The target is a NIPSNAP family protein from Shouchella clausii, or possibly one domain of it. The site combines a helical surface, a loop and neighbouring strands, and the binder is a nanobody.

Target sequence: MPIYEVVSGQVILSKRQEFFRLHSEILLPIMKEIKIRPKLMMFTEIGWYGRFIDVYTYENLTDYESKTNILLAHPEIESYYQKIGEAVMGSIQIEIMRDLPYASDWVNNNEREN

Starting nanobody: EVQLQASGGGLVQAGGSLRLSCAASGRILPAATMAWFRQAPGKEREFVTAIAKRFGFTSYTDSVKGRFTISRDNAKNTVYLEMNSLKPEDTAVYYCATVNGFNQDRLGLEDIYDYWGQGTQVTVSS

Predicted complex (target, then binder):
């Protein structure tokens, strides 16, 4: 039964391009190398502008722990976190979530990843 | 089960420095928050600082900004609180606490933390 790490927060709008660059050029290439799979990566279109939500999927808590410990040991990760901290203004949340037992037949389980 | 051991307290003169340690045993997930609270005699326990294990985001209560630094050693499951420019009002029992997850807006709410250490006494004399 998969689990999801949900990371959300508020980007400093004047620094949103740096936030996007840090994710696309530093974080996501490392995650691809380690095989951490983003399920959703979203930014506000309408509403509370500047809010982001990133969802990463893992097979279970052991898979999450193993891959995330490799991520935390990567030589570029501490610099990435320092820089990303300057681009966010607060309301950071990190949660581990799972599918609701009744939702599996309604949610698209066969999504393609590119 | 998680157990937390806070250490490094003591008696120090105003303007001095101390380094507290909080060593964790048991399963601490990468999403965990590690926090320090303190309780002075006759006062409610208050939030001091926290660090997100995964991202290294830190948060500090205003009265300690620029003087206290939280850091982590993920290999040892240990957090440190380096306290500089200590003042008599910093006198308190310092507690470390942890929860799996991070919510920057709720760090000061004692009820979110699942595990607490026994605390270590810090006394700052004039």
């Amino acid at each position: 039964m998969p689990i999801y790490e949900v990371v959300s927060g508020q980007v400093i709008l004047s620094k949103r391009q740096e936030f996007f660059r840090l994710h696309s050029e530093i974080l996501l290439p490392i995650m691809k190398e380690i095989k951490i799979r983003p399920k959703l990566m979203m930014f506000t279109e309408i509403g509370w502008y500047g809010r982001f939500i990133d969802v990463y999927t893992y097979e279970n808590l052991t898979d999450y722990e193993s891959k995330t410990n490799i991520l935390l040991a990567h030589p570029e990760i501490e610099s990435y976190y320092q820089k990303i901290g300057e681009a966010v203004m607060g309301s950071i949340q990190i949660e581990i979530m799972r599918d609701l037992p009744y939702a599996s037949d309604w949610v698209n389980n066969n999504e393609r990843e590119n | 089960e998680v157990q937390l051991q806070a250490s490094g307290g003591g008696l120090v003169q105003a303007g001095g420095s101390l380094r507290l340690s909080c060593a964790a045993s048991g399963r601490i997930l990468p999403a965990a928050t590690m926090a320090w609270f303190r309780q002075a005699p006759g006062k409610e326990r208050e939030f001091v600082t926290a660090i997100a294990k995964r991202f290294g985001f830190t948060s500090y209560t205003d009265s300690v900004k620029g003087r206290f630094t939280i850091s982590r050693d993920n290999a040892k499951n240990t957090v440190y609180l380096e306290m500089n420019s200590l003042k008599p009002e910093d006198t308190a029992v310092y507690y470390c606490a942890t929860v799996n997850g991070f919510n920057q807006d709720r760090l000061g709410l004692e009820d979110i933390y699942d595990y607490w250490g026994q605390g270590t006494q810090v006394t700052v004399s004039s």

Both chains are numbered sequentially, without an antibody numbering scheme. Every structure here, and every gain, loss or tie, is a computed estimate rather than a measurement. Swaps are always in the binder, and each variant is built on and compared with the reference, the best design so far.

## Variant 1

What does A31->T/F102->L, in CDR1 and CDR3, do to the starting design?

Prediction: It is very damaging, leaving no reliable binding pose. In the reference, A31 touches target I94 and makes a backbone hydrogen bond to target Y64, while F102 rests on target I92 and I94. Leucine may cover that hydrophobic strand less well than a ring, but either swap could be responsible.

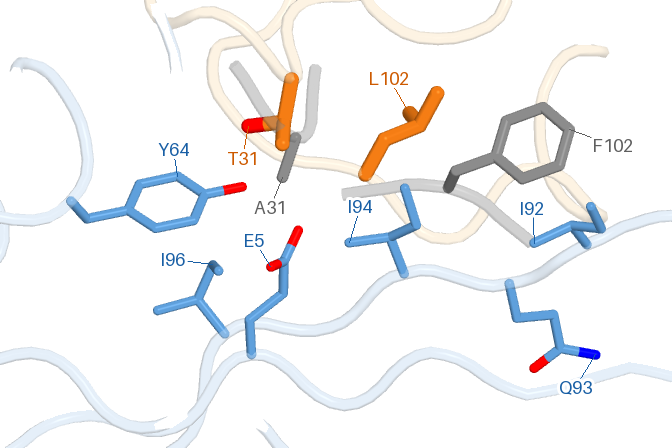
A31->T/F102->L near target Y64, I92 and I94, with old side chains gray, new ones orange and target residues blue, as in all close-ups. These views use one predicted model apiece and draw its polar contacts as dashes; some don't hold up in repeat predictions, and the text doesn't count them.

## Variant 2

How does L29->K/N103->L, in the same two loops, fare?

Prediction: It scores far below the reference, and the model cannot place it with confidence. L29 only grazes target L61 and Y64, and N103 lies against target Q93. Putting a charge beside hydrophobic residues and a leucine beside an amide may be costly, though such modest contacts hardly explain the size of the loss.

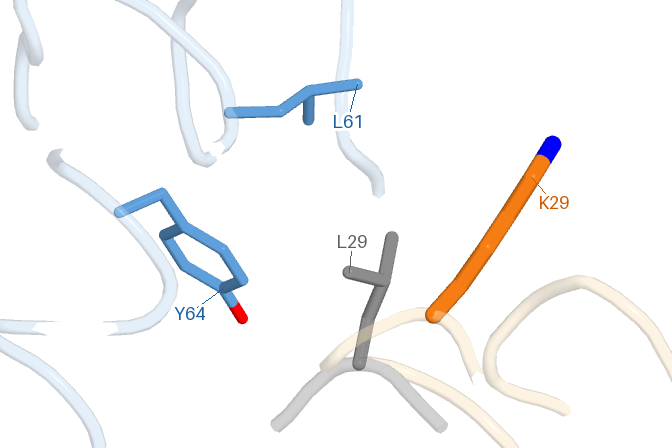
L29->K beside target L61 and Y64.

## Variant 3

What follows from P30->L/F57->W, in CDR1 and CDR2?

Prediction: The modelled interface improves. P30 sits on target Y64, E65 and T68, whereas L30 reaches target T68 and L72. W57 keeps the phenylalanine's contacts with target G85 and I92, adds I84, and hydrogen-bonds to the backbone of target Y81. The indole's larger face and its NH plausibly help, although the swaps share the credit. Both carry forward into the new reference.

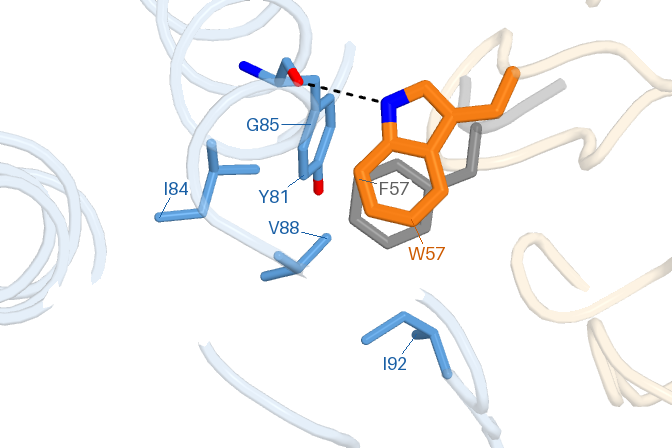
F57->W among target Y81, I84, G85 and I92.

## Variant 4

What happens with the aromatic pair L30->F/R54->Y?

Prediction: A large loss results, with no dependable pose. In the reference, R54 of CDR2 forms a salt bridge with target E5, hydrogen-bonds to target Y81 and leans on target I94. Tyrosine cannot supply that positive charge, a likely cost, though L30 on the target's helix changes too.

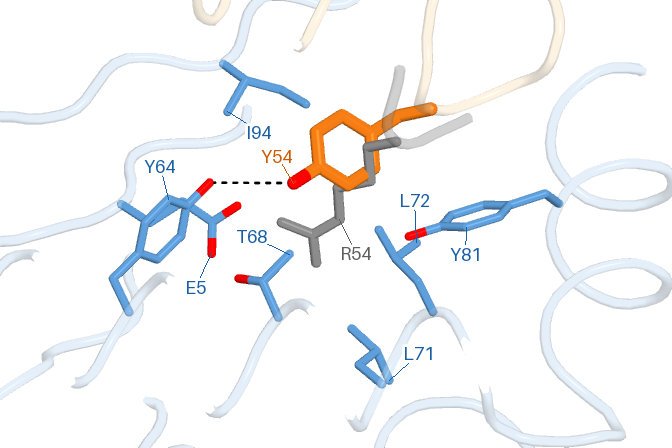
R54->Y with target E5, Y81 and I94.

## Variant 5

What is the effect of A31->N/Q104->R, in CDR1 and CDR3?

Prediction: The pair is harmful. N31 still contacts target Y64 and I94. Q104 lies along target G90, S91 and I92, hydrogen-bonding to the backbone of the last two, but R104 retains only G90, with a hydrogen bond there. Glutamine's amide, both donor and acceptor, may suit this exposed backbone better. Binder R27 and L29 also lose contact with target L61.

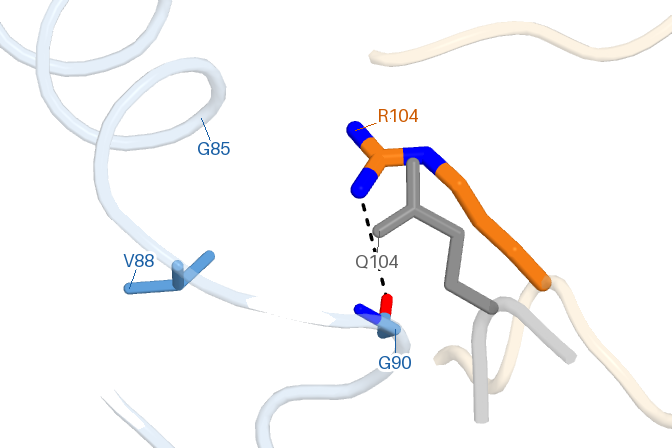
Q104->R near target G85, V88 and G90, with the old binder laid onto the new pose.

## Variant 6

How does CDR1 respond to L29->A/L30->E?

Prediction: The modelled interface deteriorates sharply, and no pose is trustworthy. The reference leucines cover a target helix, L29 at L61, Y64 and E65, and L30 at T68 and L72. Alanine removes hydrophobic bulk and glutamate brings negative charge near target E65, so either could hurt.

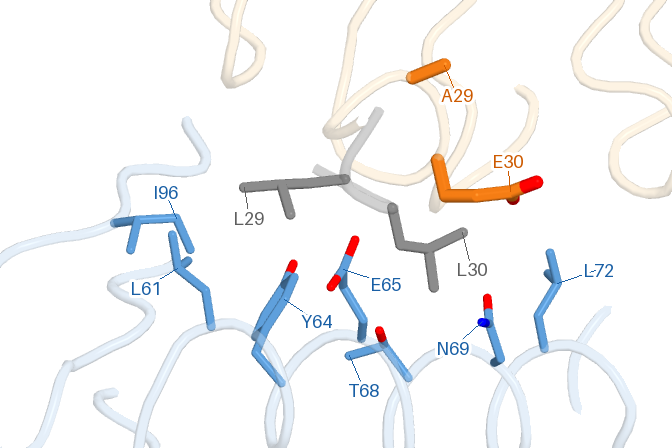
L29->A/L30->E near target L61, Y64, E65, T68 and L72, with the variant laid onto the earlier design's pose.

## Variant 7

Where does L29->S/F102->L rank?

Prediction: It falls far below the reference, without a credible pose. Serine offers little to replace L29 on the target's helix, and leucine removes the ring that F102 lays on target I92 and I94. F102->L has now appeared in two large losses, which casts suspicion on it without isolating it.

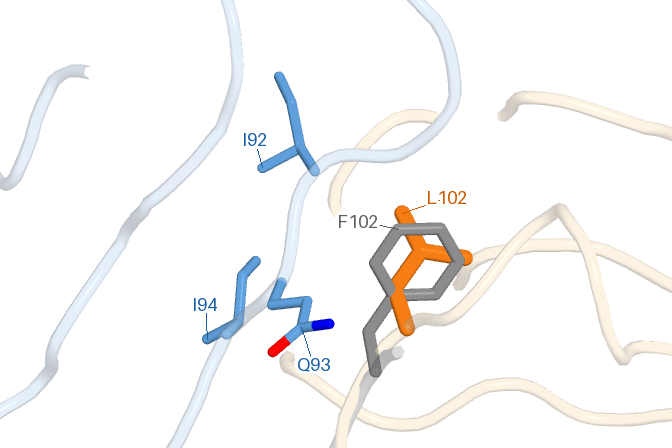
F102->L with target I92, Q93 and I94.

## Variant 8

What do the charged residues of F55->D/Q104->R, in CDR2 and CDR3, bring?

Prediction: They are highly damaging, and the pose becomes uncertain. F55 occupies a hydrophobic patch of target Y81, I92 and I94, where burying aspartate should be expensive. Variant 5 keeps a pose with R104, which points toward D55 as an added burden, though the backgrounds also differ at position 31.

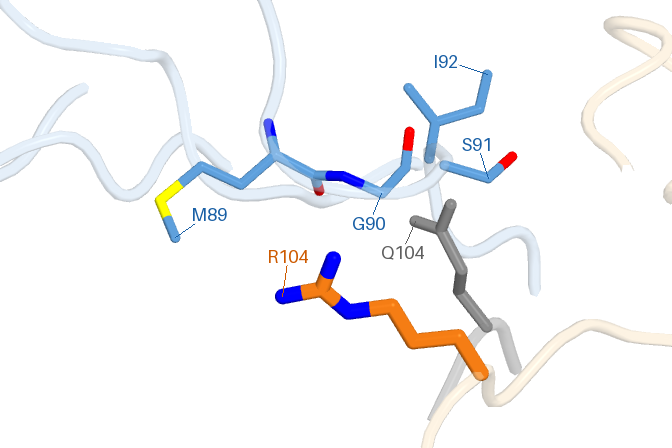
Q104->R beside target G90, S91 and I92.

## Variant 9

What comes of L30->F/A31->V, neighbours in CDR1?

Prediction: The pair is tolerated, scoring about level, and the reference stays. F30 adds target Y64, L71 and Y81 to the leucine's contacts. V31 keeps target I94 but drops the backbone hydrogen bond to target Y64, and binder L29 leaves target L61. These changes may cancel. Since F30 can be accommodated, R54->Y becomes the likelier culprit in variant 4.

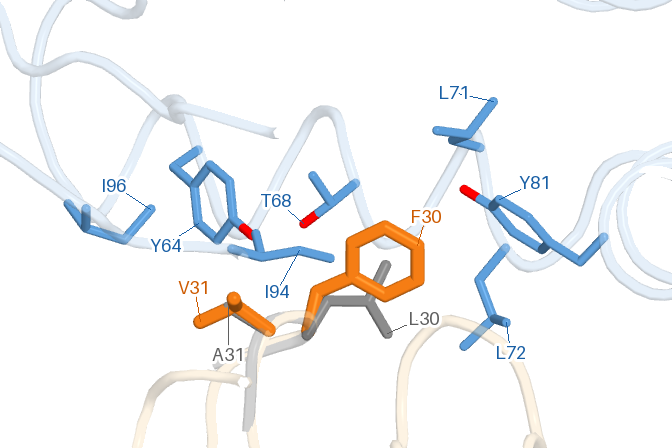
L30->F/A31->V among target Y64, T68, L71, L72, Y81 and I94.

## Variant 10

How does L29->V/L30->M compare?

Prediction: It is a loss, although both positions stay hydrophobic. M30 spreads over target Y64, T68, N69 and L72, but the shorter V29 only brushes target L61, Y64 and E65, where leucine sits firmly. Binder R54 also loses target I94. Reach may matter at position 29 as well as hydrophobicity.

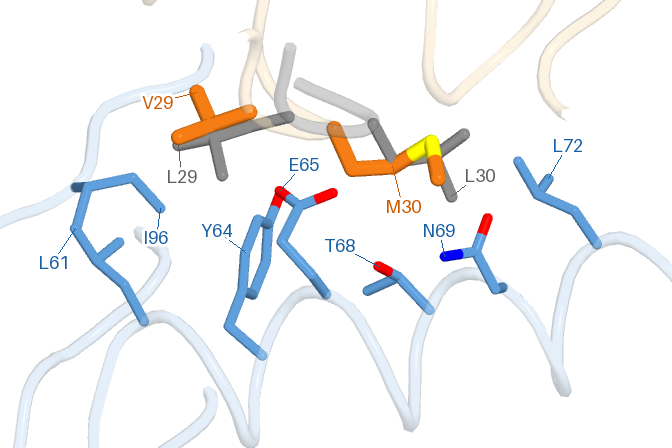
L29->V/L30->M along target L61, Y64, E65, T68 and L72.

## Variant 11

What does I28->N/R54->I, in CDR1 and CDR2, do?

Prediction: The variant scores far lower and has no convincing pose. I28 makes only glancing contact with target E65, while R54 pairs with target E5. As in variant 4, removing that positive charge accompanies a large loss, though I28 could matter for loop shape.

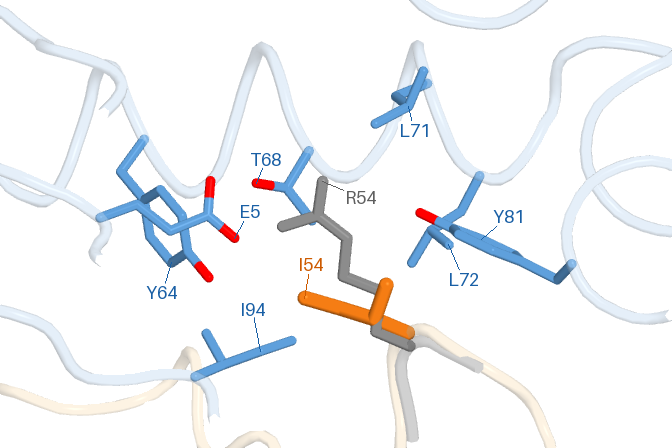
R54->I with target E5, Y81 and I94.

## Variant 12

What is the result of I28->Y/L30->T in CDR1?

Prediction: The modelled interface deteriorates. Y28, like isoleucine, scarcely meets target E65. T30 keeps target T68 and L72 and even gains a hydrogen bond to T68. Elsewhere, binder R27, framework N74 and D105 lose close contact with target E65, L72 and S91, respectively. The new bond apparently does not compensate.

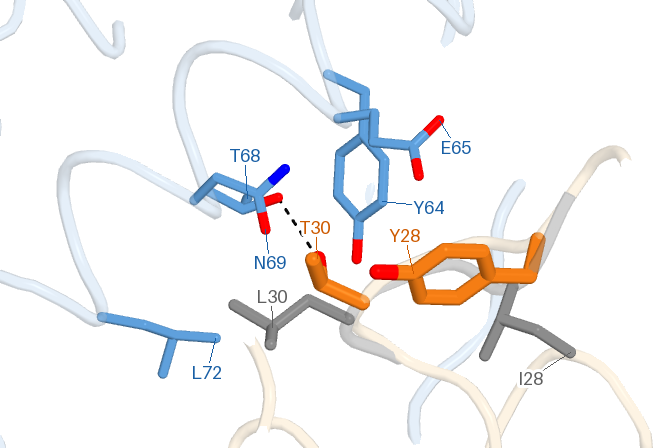
I28->Y/L30->T near target E65, T68 and L72.

## Variant 13

How does R27->N/N103->T, in CDR1 and CDR3, turn out?

Prediction: It is strongly harmful, with no well-defined pose. R27 lies against target L61 and forms a salt bridge with target E65, and asparagine has neither its length nor its charge. Changing N103, beside target Q93, may contribute too, as it may in variant 2.

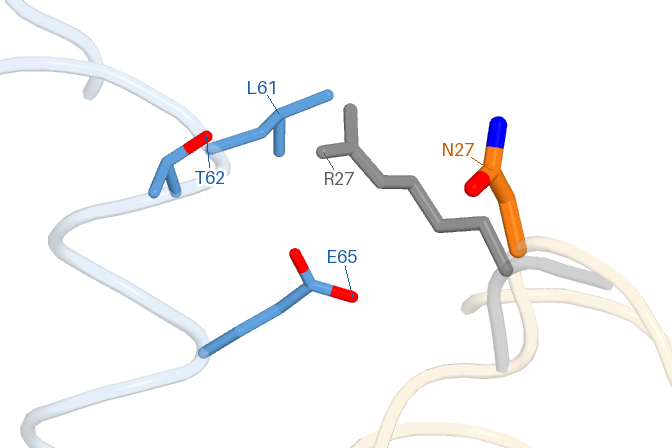
R27->N near target L61, T62 and E65, with the variant laid onto the earlier design's pose.

## Variant 14

What happens with L30->P/R54->K?

Prediction: The pair is advantageous. The restored P30 trades target L72 for Y64 and E65 while keeping T68. K54 preserves the salt bridge to target E5 and, though it lacks arginine's hydrogen bond to Y81, nestles against target T68, L72, Y81 and I94. Lysine thus seems to keep the needed charge while covering the spot leucine vacates. Both swaps join W57 in the new reference.

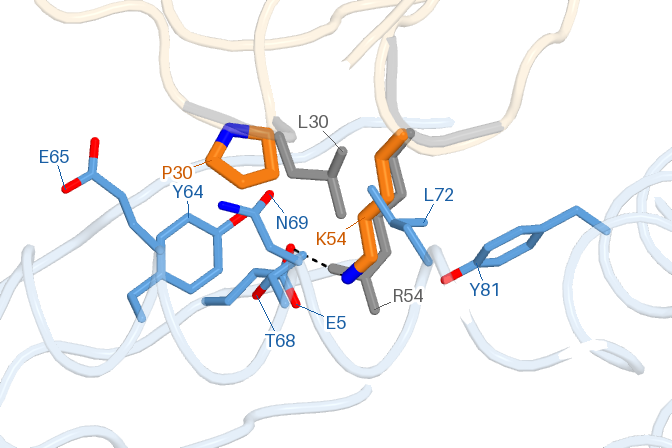
L30->P/R54->K among target E5, Y64, E65, T68, L72 and Y81.

## Variant 15

What is the effect of F55->M/V99->R, in CDR2 and CDR3?

Prediction: It is a gain. M55 keeps target Y81 and I94 but gives up I92, so a flexible hydrophobic chain can evidently stand in for the ring. Neither V99 nor R99 contacts the target consistently, and binder A31 loses its hydrogen bond to target Y64. The contacts do not explain the improvement. The reference takes on both swaps.

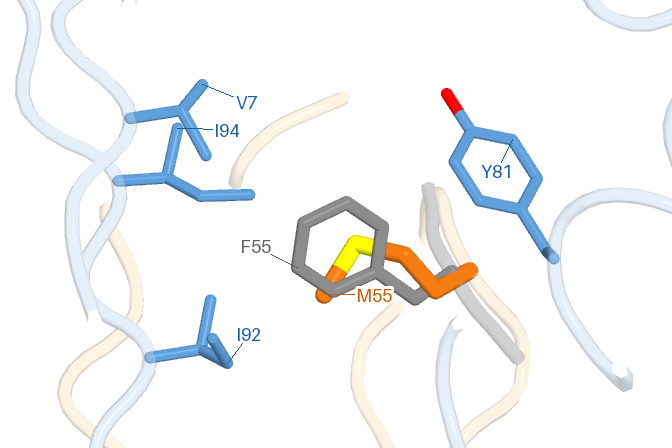
F55->M with target V7, Y81, I92 and I94.

## Variant 16

How does L29->N/Q104->T fare?

Prediction: It scores far below the reference. L29 presses on target L61 and E65, whereas N29 only skims target L61 and Y64, and binder R27 loses L61 too. T104 hydrogen-bonds to the backbone of target G90 and I92 but lacks glutamine's contact with S91. A looser hold on both helix and loop may account for the loss.

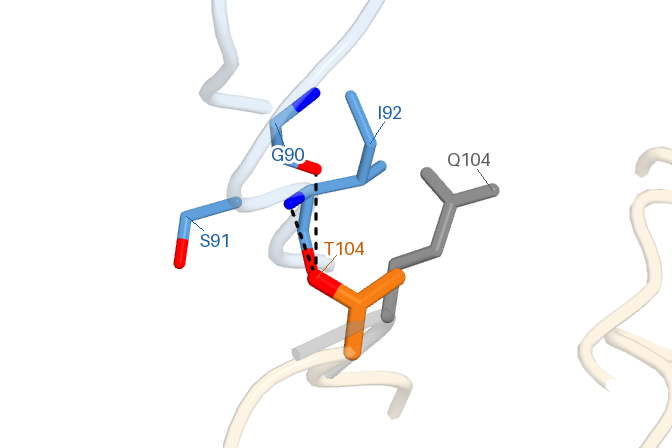
Q104->T beside target G90, S91 and I92.

## Variant 17

What follows from A31->L/W57->S?

Prediction: The pair is severely damaging. L31 touches target I94 just as alanine does, but S57 keeps no lasting contact, giving up tryptophan's hold on target Y81, I84, G85 and I92. Binder F102 also loses target I92 and its backbone hydrogen bond with I94. Removing the indole is a plausible cause, though the bulkier L31 may disturb the strand pairing.

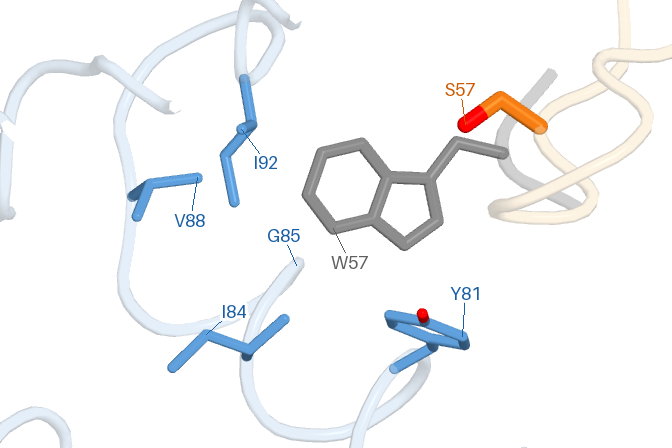
W57->S among target Y81, I84, G85 and I92.

## What this target wants

The best design is variant 15, which differs from the start by R54->K/F55->M/F57->W/V99->R. It scores far above the start, and its modelled interface is confident.

Final nanobody: EVQLQASGGGLVQAGGSLRLSCAASGRILPAATMAWFRQAPGKEREFVTAIAKKMGWTSYTDSVKGRFTISRDNAKNTVYLEMNSLKPEDTAVYYCATRNGFNQDRLGLEDIYDYWGQGTQVTVSS

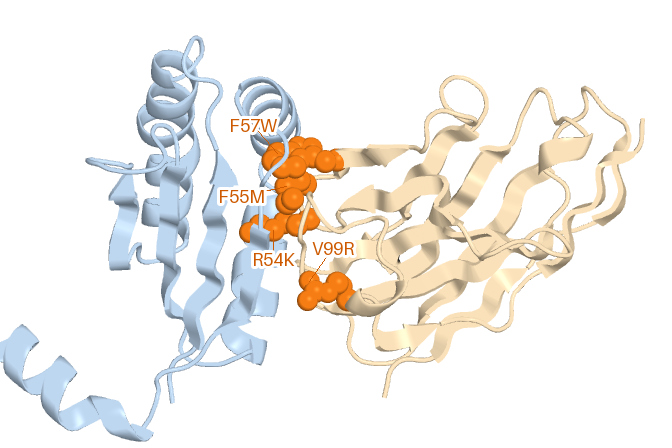
The whole final complex, with the target pale blue, the binder pale orange and side chains that differ from the start as orange spheres.

The predictions favor a hydrophobic centre flanked by salt bridges. In CDR2, they favor a positive residue at 54 facing target E5, a hydrophobic one such as methionine at 55 over target Y81 and I94, and tryptophan at 57, covering target I84, G85 and I92 and bonding to the Y81 backbone.

In CDR1, they favor R27 opposite target E65 and a full-length leucine at 29 beside target L61. Position 30 accepts several nonpolar shapes, with proline in the best design, and 31 does best small and nonpolar. In CDR3, they favor keeping F102 on target I92 and I94, N103 by Q93, and Q104 and D105 hydrogen-bonded to the target's loop around S91.

The predictions argue against removing the positive charge at 27 or 54, shortening L29 or making it polar, placing acids at 30 or 55, shrinking the aromatics at 57 or 102, and replacing Q104. Because every variant carries two swaps, each single-position preference remains an inference.